Scientist: Our target is a methylated-DNA--[protein]-cysteine S-methyltransferase, a DNA repair enzyme from the Terrabacteria group. The site spans a helical surface, a short strand and nearby loops, and the binder is a nanobody, numbered sequentially along its chain.

Target: MPPTDERIRYATTRTTLGQLLVACSDAGICAVSLGNNDAELLAGLKSRFPRAQIEPANSAMEFPVEAIATIVEEPASARPDTLSLDMRGTPFQLSVWSALTEIEPGTTITYGELARRVGRPTAVRAVARACGANPVGVLVPCHRVIGADGSLTGYASGVERKAALLEREGVR

Starting nanobody: QVQLQESGGGLVQPGGSLRLSCAASGDISYIKKSGWYRQSPGKQRELVATIQEDGIKMHVYSVKGRFTISRENAKNAWYLQMNSLKPEDTGVYYCHAKSMGDPRSWGQGTQVTVSS

This is the structural model for those sequences.
């Protein structure tokens, strides 16, 4: 894809699950990530948007980072109607991410069931990779998808945050 | 049972614009997700854009910046504004809806032809 004059702004804040980074394009929220520190989160953002001009949000912009931090602390709460998402992906990725948004707080499904819901029941590994590529964590709830044996599969640092989000939603 | 009716398709020159509309009727309670798919000649039906009850919008990358989905919950209607149309956008456009617990409902489709 050729480069564009795209500008992506970001802000960070601390939550009880670590640092939160929120990034917005002109069209809406395009990345939400939790991690250990701002440098790690910014590196991830740059990797996801390698041709964008990435800069901190300026004071003229009311940025949604605190609204999203509130959702991290109470993830079953309703999303404010003013939050627009700008999700970009292949048709398959968008099918998976759209299906993720249908998983109610306080519930989980398996990767196999998600594959069935997107009409690709034999593509479980591809569905899992699409879940891992979700750029808008928390708001698009990939944390609600688990292994068939109940395992939270994924990186060790991601597993603890995934478990915490599920616990806050009353899964356990 | 939800009934969906598309309108707004037609023949347009490259670079032109169309606005597709979808009107929902019947048992329209609890429509959670609405959207548009398209089927180009010789291809399978593919997602174009979705909008959720809470306002979350998703667009495939190939239409970003050119197409915009919107929804009027009070009218049980949603729209696809299509600008800067290209010949590869030619196809049958279907609106869809998903309500709580039900399988997805589809319209009959409206033809969009971008000639040349």
């Amino acid at each position: 894809m050729p480069p564009t004059d795209e500008r992506i702004r970001y802000a960070t804040t601390r939550t009880t699950l670590g640092q939160l980074l929120v990034a917005c394009s002109d069209a809406g929220i395009c990345a939400v990530s939790l991690g250990n520190n701002d440098a790690e989160l910014l590196a991830g953002l740059k990797s996801r948007f390698p041709r964008a001009q990435i800069e901190p949000a300026n004071s003229a912009m009311e940025f949604p980072v605190e609204a999203i931090a509130t959702i991290v602390e109470e993830p079953a709460s309703a999303r404010p109607d003013t939050l627009s998402l700008d999700m970009r992906g292949t048709p398959f990725q968008l099918s998976v991410w759209s299906a993720l948004t249908e998983i109610e707080p306080g519930t989980t499904i398996t990767y196999g069931e998600l594959a069935r819901r997107v009409g690709r029941p034999t593509a479980v590994r591809a569905v899992a990779r699409a879940c891992g590529a979700n750029p808008v964590g928390v708001l698009v709830p990939c944390h609600r998808v688990i292994g068939a044996d109940g395992s939270l599969t994924g990186y060790a640092s991601g597993v603890e945050r995934k478990a915490a989000l599920l616990e806050r939603e009353g899964v356990r | 049972q939800v009934q969906l009716q598309e309108s707004g398709g037609g023949l347009v020159q490259p670079g032109g614009s169309l606005r597709l509309s979808c009107a929902a009727s019947g048992d329209i309670s609890y429509i959670k997700k609405s959207g548009w798919y398209r089927q180009s000649p010789g291809k399978q039906r593919e997602l174009v854009a979705t909008i959720q009850e809470d306002g979350i919008k998703m667009h495939v990358y190939s239409v970003k910046g050119r197409f915009t989905i919107s929804r009027e919950n009070a009218k049980n209607a949603w729209y696809l504004q299509m600008n800067s149309l290209k010949p590869e956008d030619t196809g049958v456009y279907y609106c869809h809806a998903k309500s709580m617990g039900d399988p997805r409902s589809w319209g009959q489709g409206t033809q969009v032809t971008v000639s040349s």

Colleague: All the structures and binding changes here are computed predictions, with nothing measured at the bench.

Scientist: What does Lys33Arg do in the nanobody's CDR1?

Colleague: Predicted binding is reduced. Lysine hydrogen-bonds to the target's Ser98 and Thr101 and forms a salt bridge with its Glu102. Arginine keeps the charge, but the complex cannot be placed reliably, so the cause is unclear.

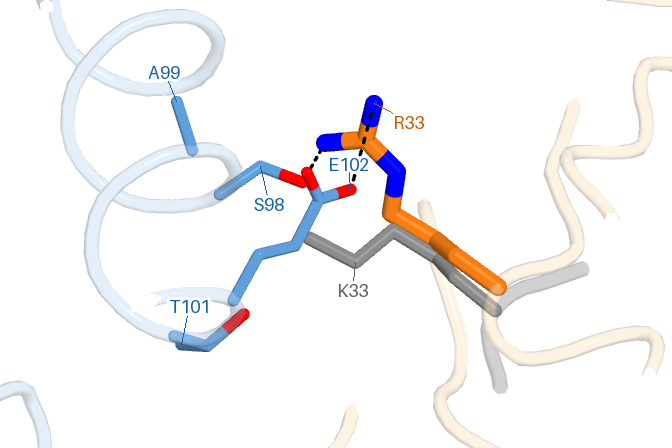
Lys33Arg beside target Ser98, Thr101 and Glu102, with the old side chain gray, the new one orange and target residues blue. Only one of the repeated predictions is pictured each time, with dashes for its possible hydrogen bonds; some don't hold up in repeat predictions, and the text doesn't count them.

Scientist: And Ile56Thr, in CDR2?

Colleague: Predicted affinity is lower. Isoleucine rests against the target's Leu85, and the threonine design finds no dependable pose. A smaller, polar side chain probably suits that greasy neighbor poorly. The starting sequence remains the current lead.

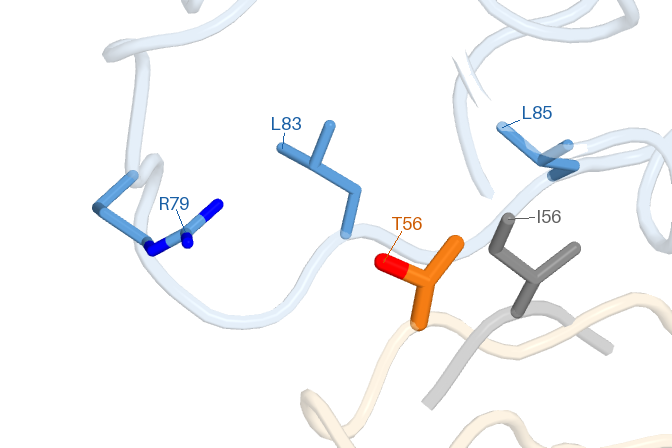
Ile56Thr near target Arg79, Leu83 and Leu85.

Scientist: What about Lys57Ile, next door?

Colleague: Predicted binding is improved, making this the current lead. Lysine only grazes the target's Leu85, whereas isoleucine packs against its Thr82 and makes backbone hydrogen bonds with its Leu83 and Leu85. Beta-branched residues favor extended backbones, which may help CDR2 pair with that strand. The binder's Tyr37 also gains a hydrogen bond to target Ser98, and its His59 a backbone bond to target Met87.

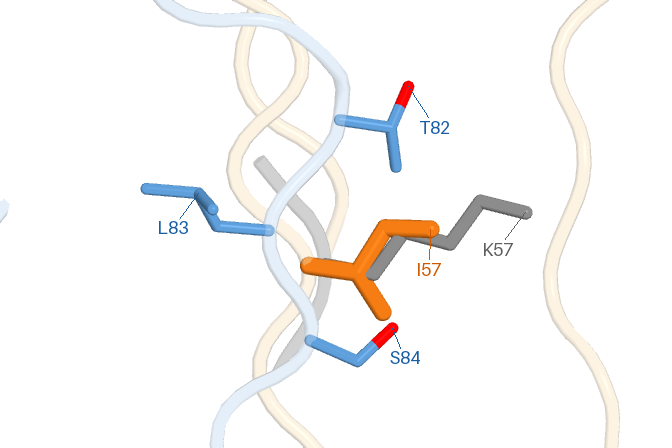
Lys57Ile by target Thr82, Leu83 and Ser84, with the old binder laid onto the new pose.

Scientist: Building on that, how does Gly55Arg + Ile57Val + Met58Gly fare?

Colleague: Predicted affinity is much lower. In the current lead, these CDR2 positions pair with the target's strand, and Met58 lies against target Met87 and Ser98. No trustworthy pose survives the swaps. Lost packing is plausible, but no single swap can be blamed.

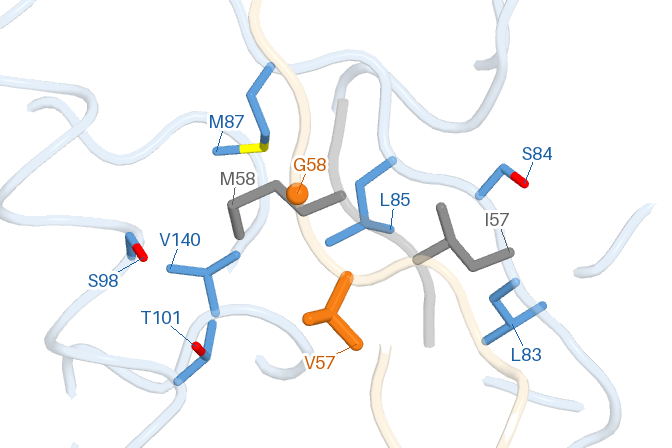
Ile57Val + Met58Gly laid onto the earlier pose, near target Leu83, Leu85, Met87 and Ser98.

Scientist: And Gly55Asn + Met58Pro + Arg104Asp?

Colleague: Predicted binding is sharply reduced, and the placement becomes uncertain. Binder Gly55 normally bonds to the backbone of target Leu83, and a proline nearby could distort the strand pairing. In CDR3, aspartate reverses a charge that pairs with target Glu102. Any of these could contribute.

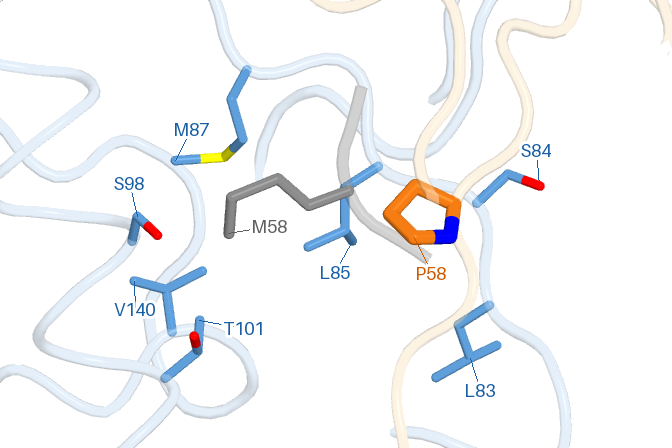
Met58Pro among target Leu85, Met87 and Ser98.

Scientist: What happens with Arg104Asn alone?

Colleague: Predicted affinity is higher, and the swap is kept. Arginine's salt bridge to target Glu102 disappears, and asparagine makes no lasting contact. However, the binder's Lys98 now bridges to that glutamate, and its Ile56 gains packing against target Leu83, although its Tyr37 loses the bond to target Ser98. One salt bridge seems dispensable when another residue can take over.

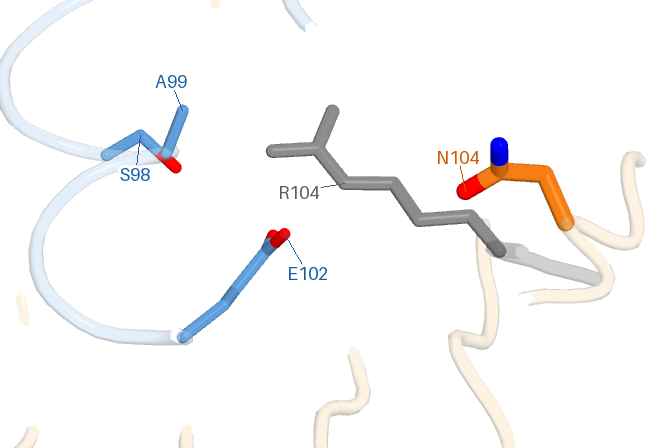
Arg104Asn near target Ser98, Ala99 and Glu102.

Scientist: How about Gln52Ser + Met58Ile + Asp102Asn?

Colleague: This design improves predicted binding and becomes the current lead. In CDR2, serine gives up glutamine's hydrogen bond to target Thr101, while isoleucine keeps methionine's partners and adds target Leu85. The binder's Ile56 now reaches target Thr101 and Leu139, though its His59 loses backbone bonds. CDR3 position 102 has no stable contact either way. Closer hydrophobic packing may outweigh the lost bonds, but the credit belongs to the set.

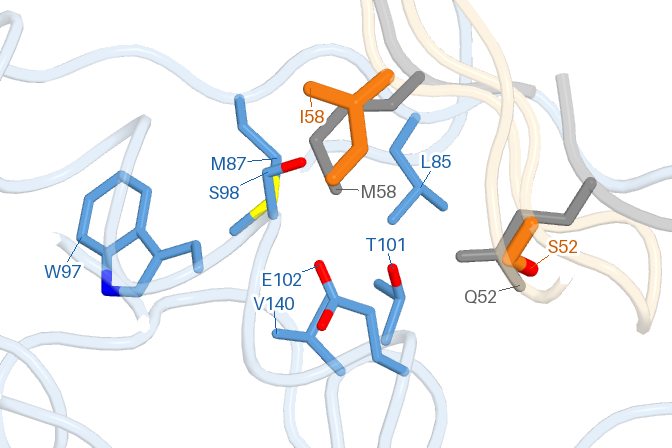
Gln52Ser + Met58Ile with target Leu85, Met87, Ser98 and Thr101.

Scientist: What comes of Tyr30Phe + Thr50Val + Asp54Val?

Colleague: Much lower predicted affinity, with no reliable pose. The swaps remove polar groups from CDR1's Tyr30, which hydrogen-bonds to target Glu104, and from CDR2's Thr50 and Asp54, which respectively brush target Ser98 and form a salt bridge with target Arg79. Their separate costs are unknown.

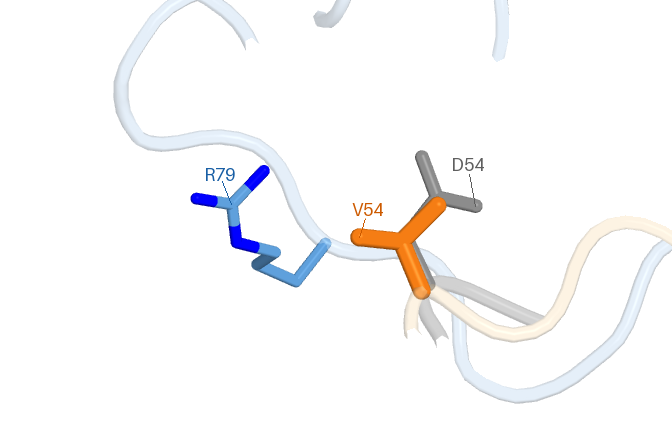
Asp54Val beside target Arg79.

Scientist: And Asp54Arg by itself?

Colleague: Predicted binding is greatly reduced. Arginine trades the salt bridge with target Arg79 for one with target Glu104, and touches the neighboring Pro105. Those contacts alone don't explain the drop, though a longer side chain may fit this loop poorly.

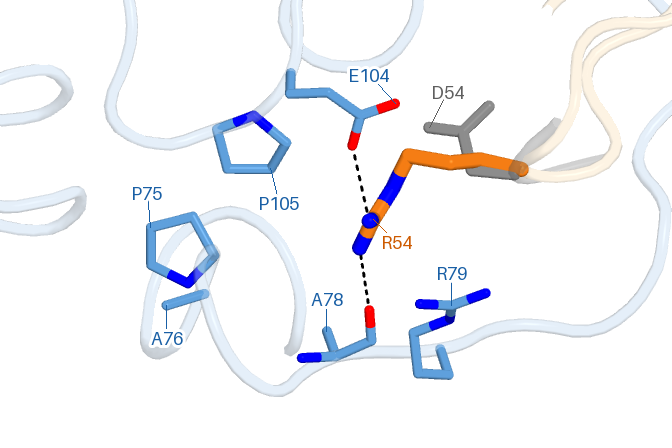
Asp54Arg with target Arg79, Glu104 and Pro105.

Scientist: What about Thr50Ser + Ser52Ala + Glu53Pro, all in CDR2?

Colleague: Predicted affinity is far lower, and no convincing pose emerges. Thr50 and Ser52 only skim the target's Ser98 and Thr101, while Glu53 sits near the like-charged target Glu104. Removing that repulsion looks attractive, but proline may constrain the loop badly, and the other swaps may matter too.

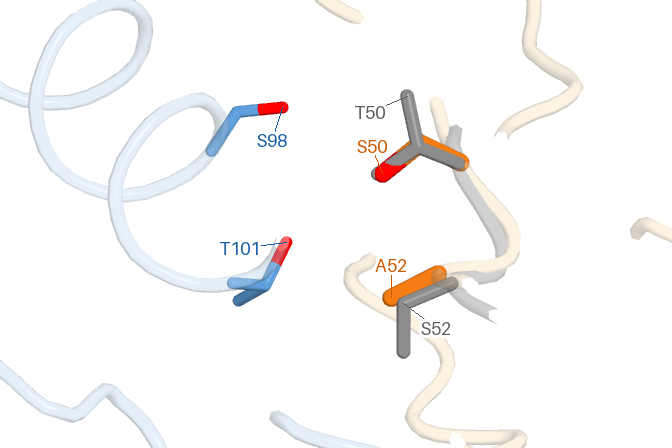
Thr50Ser + Ser52Ala near target Ser98 and Thr101.

Scientist: What does Lys33Arg do on the current lead?

Colleague: Here predicted binding is improved, and arginine is carried forward. It retains the hydrogen bond to the backbone of target Ser98 and the salt bridge to target Glu102, and now packs against that serine. The binder's Lys32 also meets that glutamate, and its Lys98 bonds to the backbone of target Arg117. Since the same swap hurts the starting design, the intervening changes presumably create a setting that suits it.

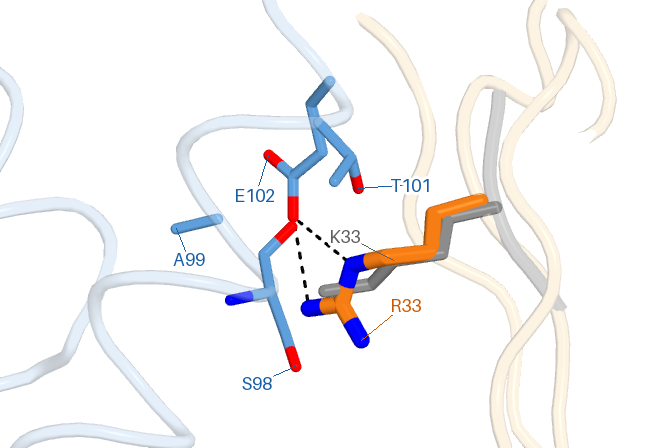
Lys33Arg with target Ser98, Ala99, Thr101 and Glu102.

Scientist: And Asp54Glu?

Colleague: Predicted binding is strongly reduced. By now, aspartate only grazes the target's Arg79 and Asp81, and glutamate instead brushes its Pro80, Thr101 and Pro105. The binder's Lys32 shifts its packing from target Glu102 to Glu104. With charge unchanged, extra length is the likelier problem, as it may be for arginine here.

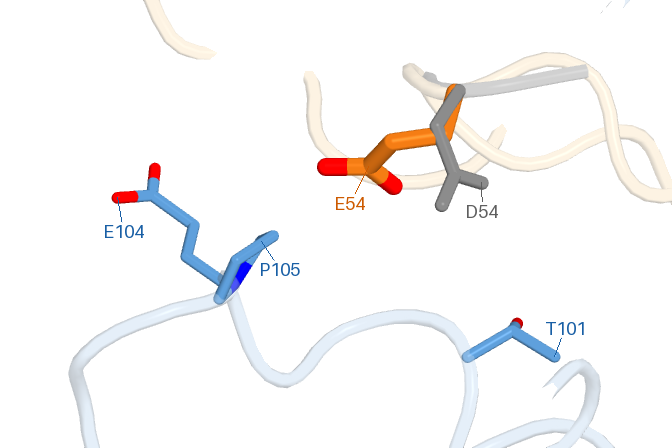
Asp54Glu near target Thr101, Glu104 and Pro105.

Scientist: How does Arg33Val fare?

Colleague: Its predicted affinity is much lower. Valine still touches target Glu102, but loses the salt bridge and the bond to the backbone of target Ser98. The binder's Lys98 loses its own salt bridge too, and new contacts elsewhere apparently don't compensate.

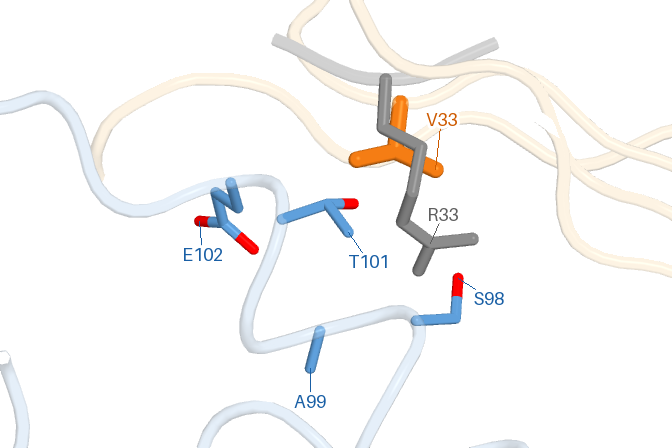
Arg33Val beside target Ser98 and Glu102.

Scientist: What about Lys32Asn, also in CDR1?

Colleague: Predicted binding is heavily reduced. Lysine lies against the target's Glu102 and forms a salt bridge with its Glu104, while the asparagine design has no settled pose. A short, neutral side chain probably cannot serve this acidic patch.

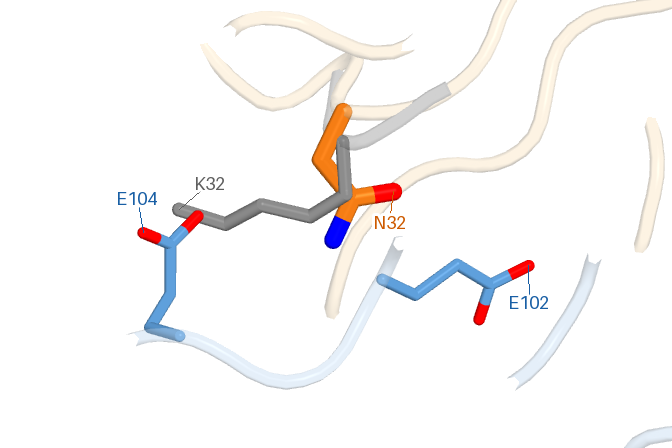
Lys32Asn with target Glu102 and Glu104.

Scientist: And Arg33Leu?

Colleague: Again, predicted affinity is far lower. Like valine, leucine keeps contact with target Glu102 but makes neither of arginine's polar interactions. Hydrophobic bulk seems a poor substitute for a charged hydrogen-bond donor here.

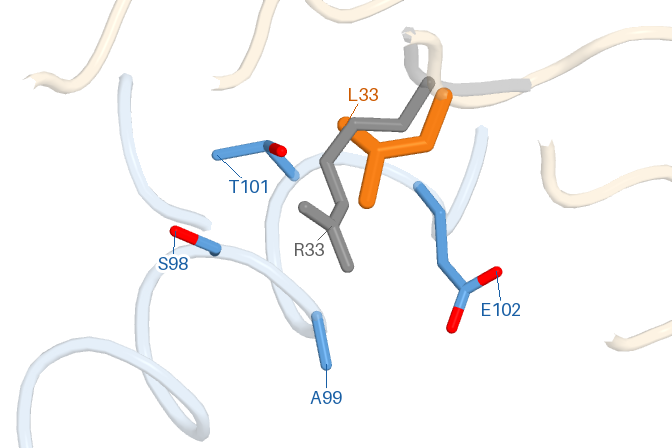
Arg33Leu beside target Ser98 and Glu102.

Scientist: What happens with Tyr30Ser + Asp54Gly + Lys98Ser?

Colleague: Predicted affinity is higher, giving a new current lead. Position 30 has no persistent contact before or after, and glycine gives up only aspartate's faint ones. In CDR3, the binder's new Ser98 hydrogen-bonds to target Glu102 and Arg117, replacing lysine's salt bridge and backbone contact, while its Pro103 settles against that arginine. Smaller side chains may let the loops sit closer, though no swap is isolated.

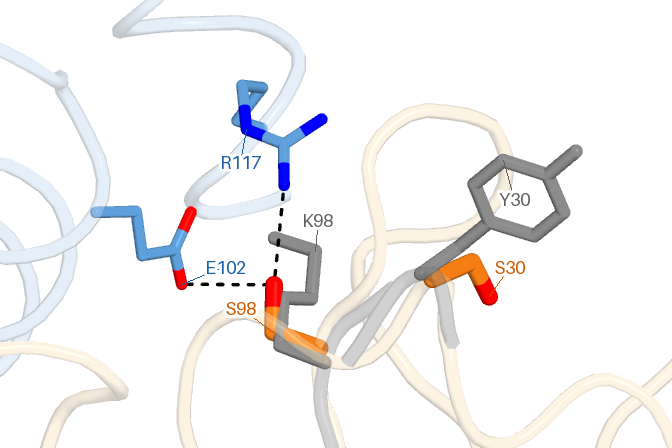
Tyr30Ser + Lys98Ser with target Glu102 and Arg117.

Scientist: And Arg33Tyr + Ile57Asn + Ser98Gln?

Colleague: Predicted binding is greatly reduced, with no credible placement. The swaps alter the binder's salt bridge to target Glu102, its packing against target Thr82 and Ser84, and its serine bonded to target Glu102 and Arg117. Disturbing all three loops together leaves the individual effects unresolved.

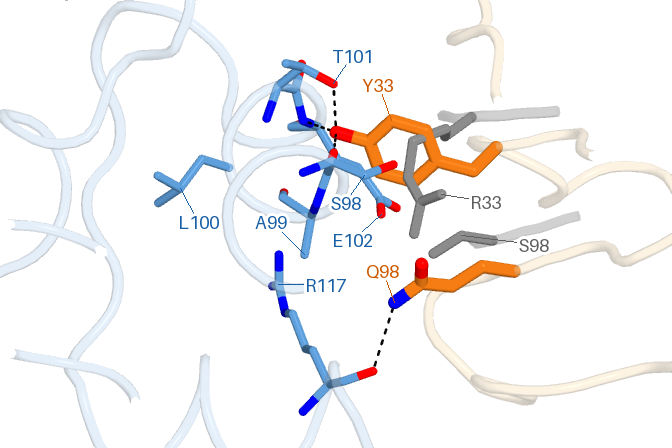
Arg33Tyr + Ser98Gln near target Ser98, Glu102 and Arg117.

Scientist: Which design is best overall?

Colleague: The one carrying Tyr30Ser + Lys33Arg + Gln52Ser + Asp54Gly + Lys57Ile + Met58Ile + Lys98Ser + Asp102Asn + Arg104Asn. Its predicted binding is greatly improved over the start, and its interface is modelled with confidence.

Final nanobody: QVQLQESGGGLVQPGGSLRLSCAASGDISSIKRSGWYRQSPGKQRELVATISEGGIIIHVYSVKGRFTISRENAKNAWYLQMNSLKPEDTGVYYCHASSMGNPNSWGQGTQVTVSS

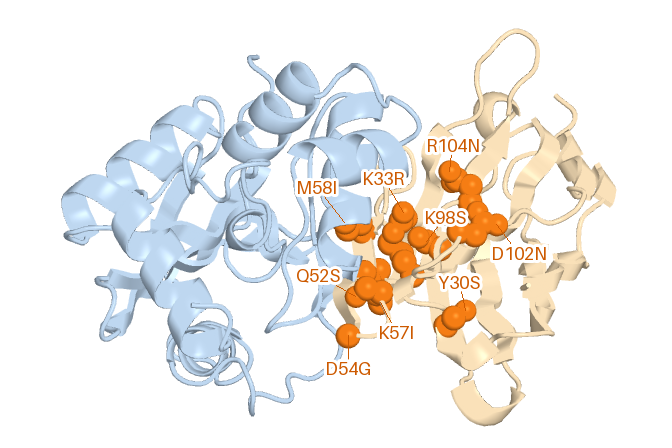
The final complex, with the target pale blue, the binder pale orange and side chains that differ from the start as orange spheres.

Scientist: So what does this target want from a binder?

Colleague: The predictions favor a CDR2 that pairs with the target's strand through the backbones of Gly55 and Ile57, with isoleucines at 56 to 58 covering target Thr82 to Leu85, Met87 and Leu139. In CDR1, they favor long, positive side chains at 32 and 33, facing target Glu104 and Glu102, with the choice of lysine or arginine at 33 depending on context. In CDR3, the favored design has a small hydrogen-bonding residue at 98, and backbone bonds from Ser99 and Met100 plus packing from Pro103 against target Arg117.

They argue against hydrophobic replacements at binder position 33, losing the charge at 32, a small polar residue at 56 and longer side chains at 54. Glycine or proline at 58 and proline at 53 also look risky, although that evidence comes only from combined swaps.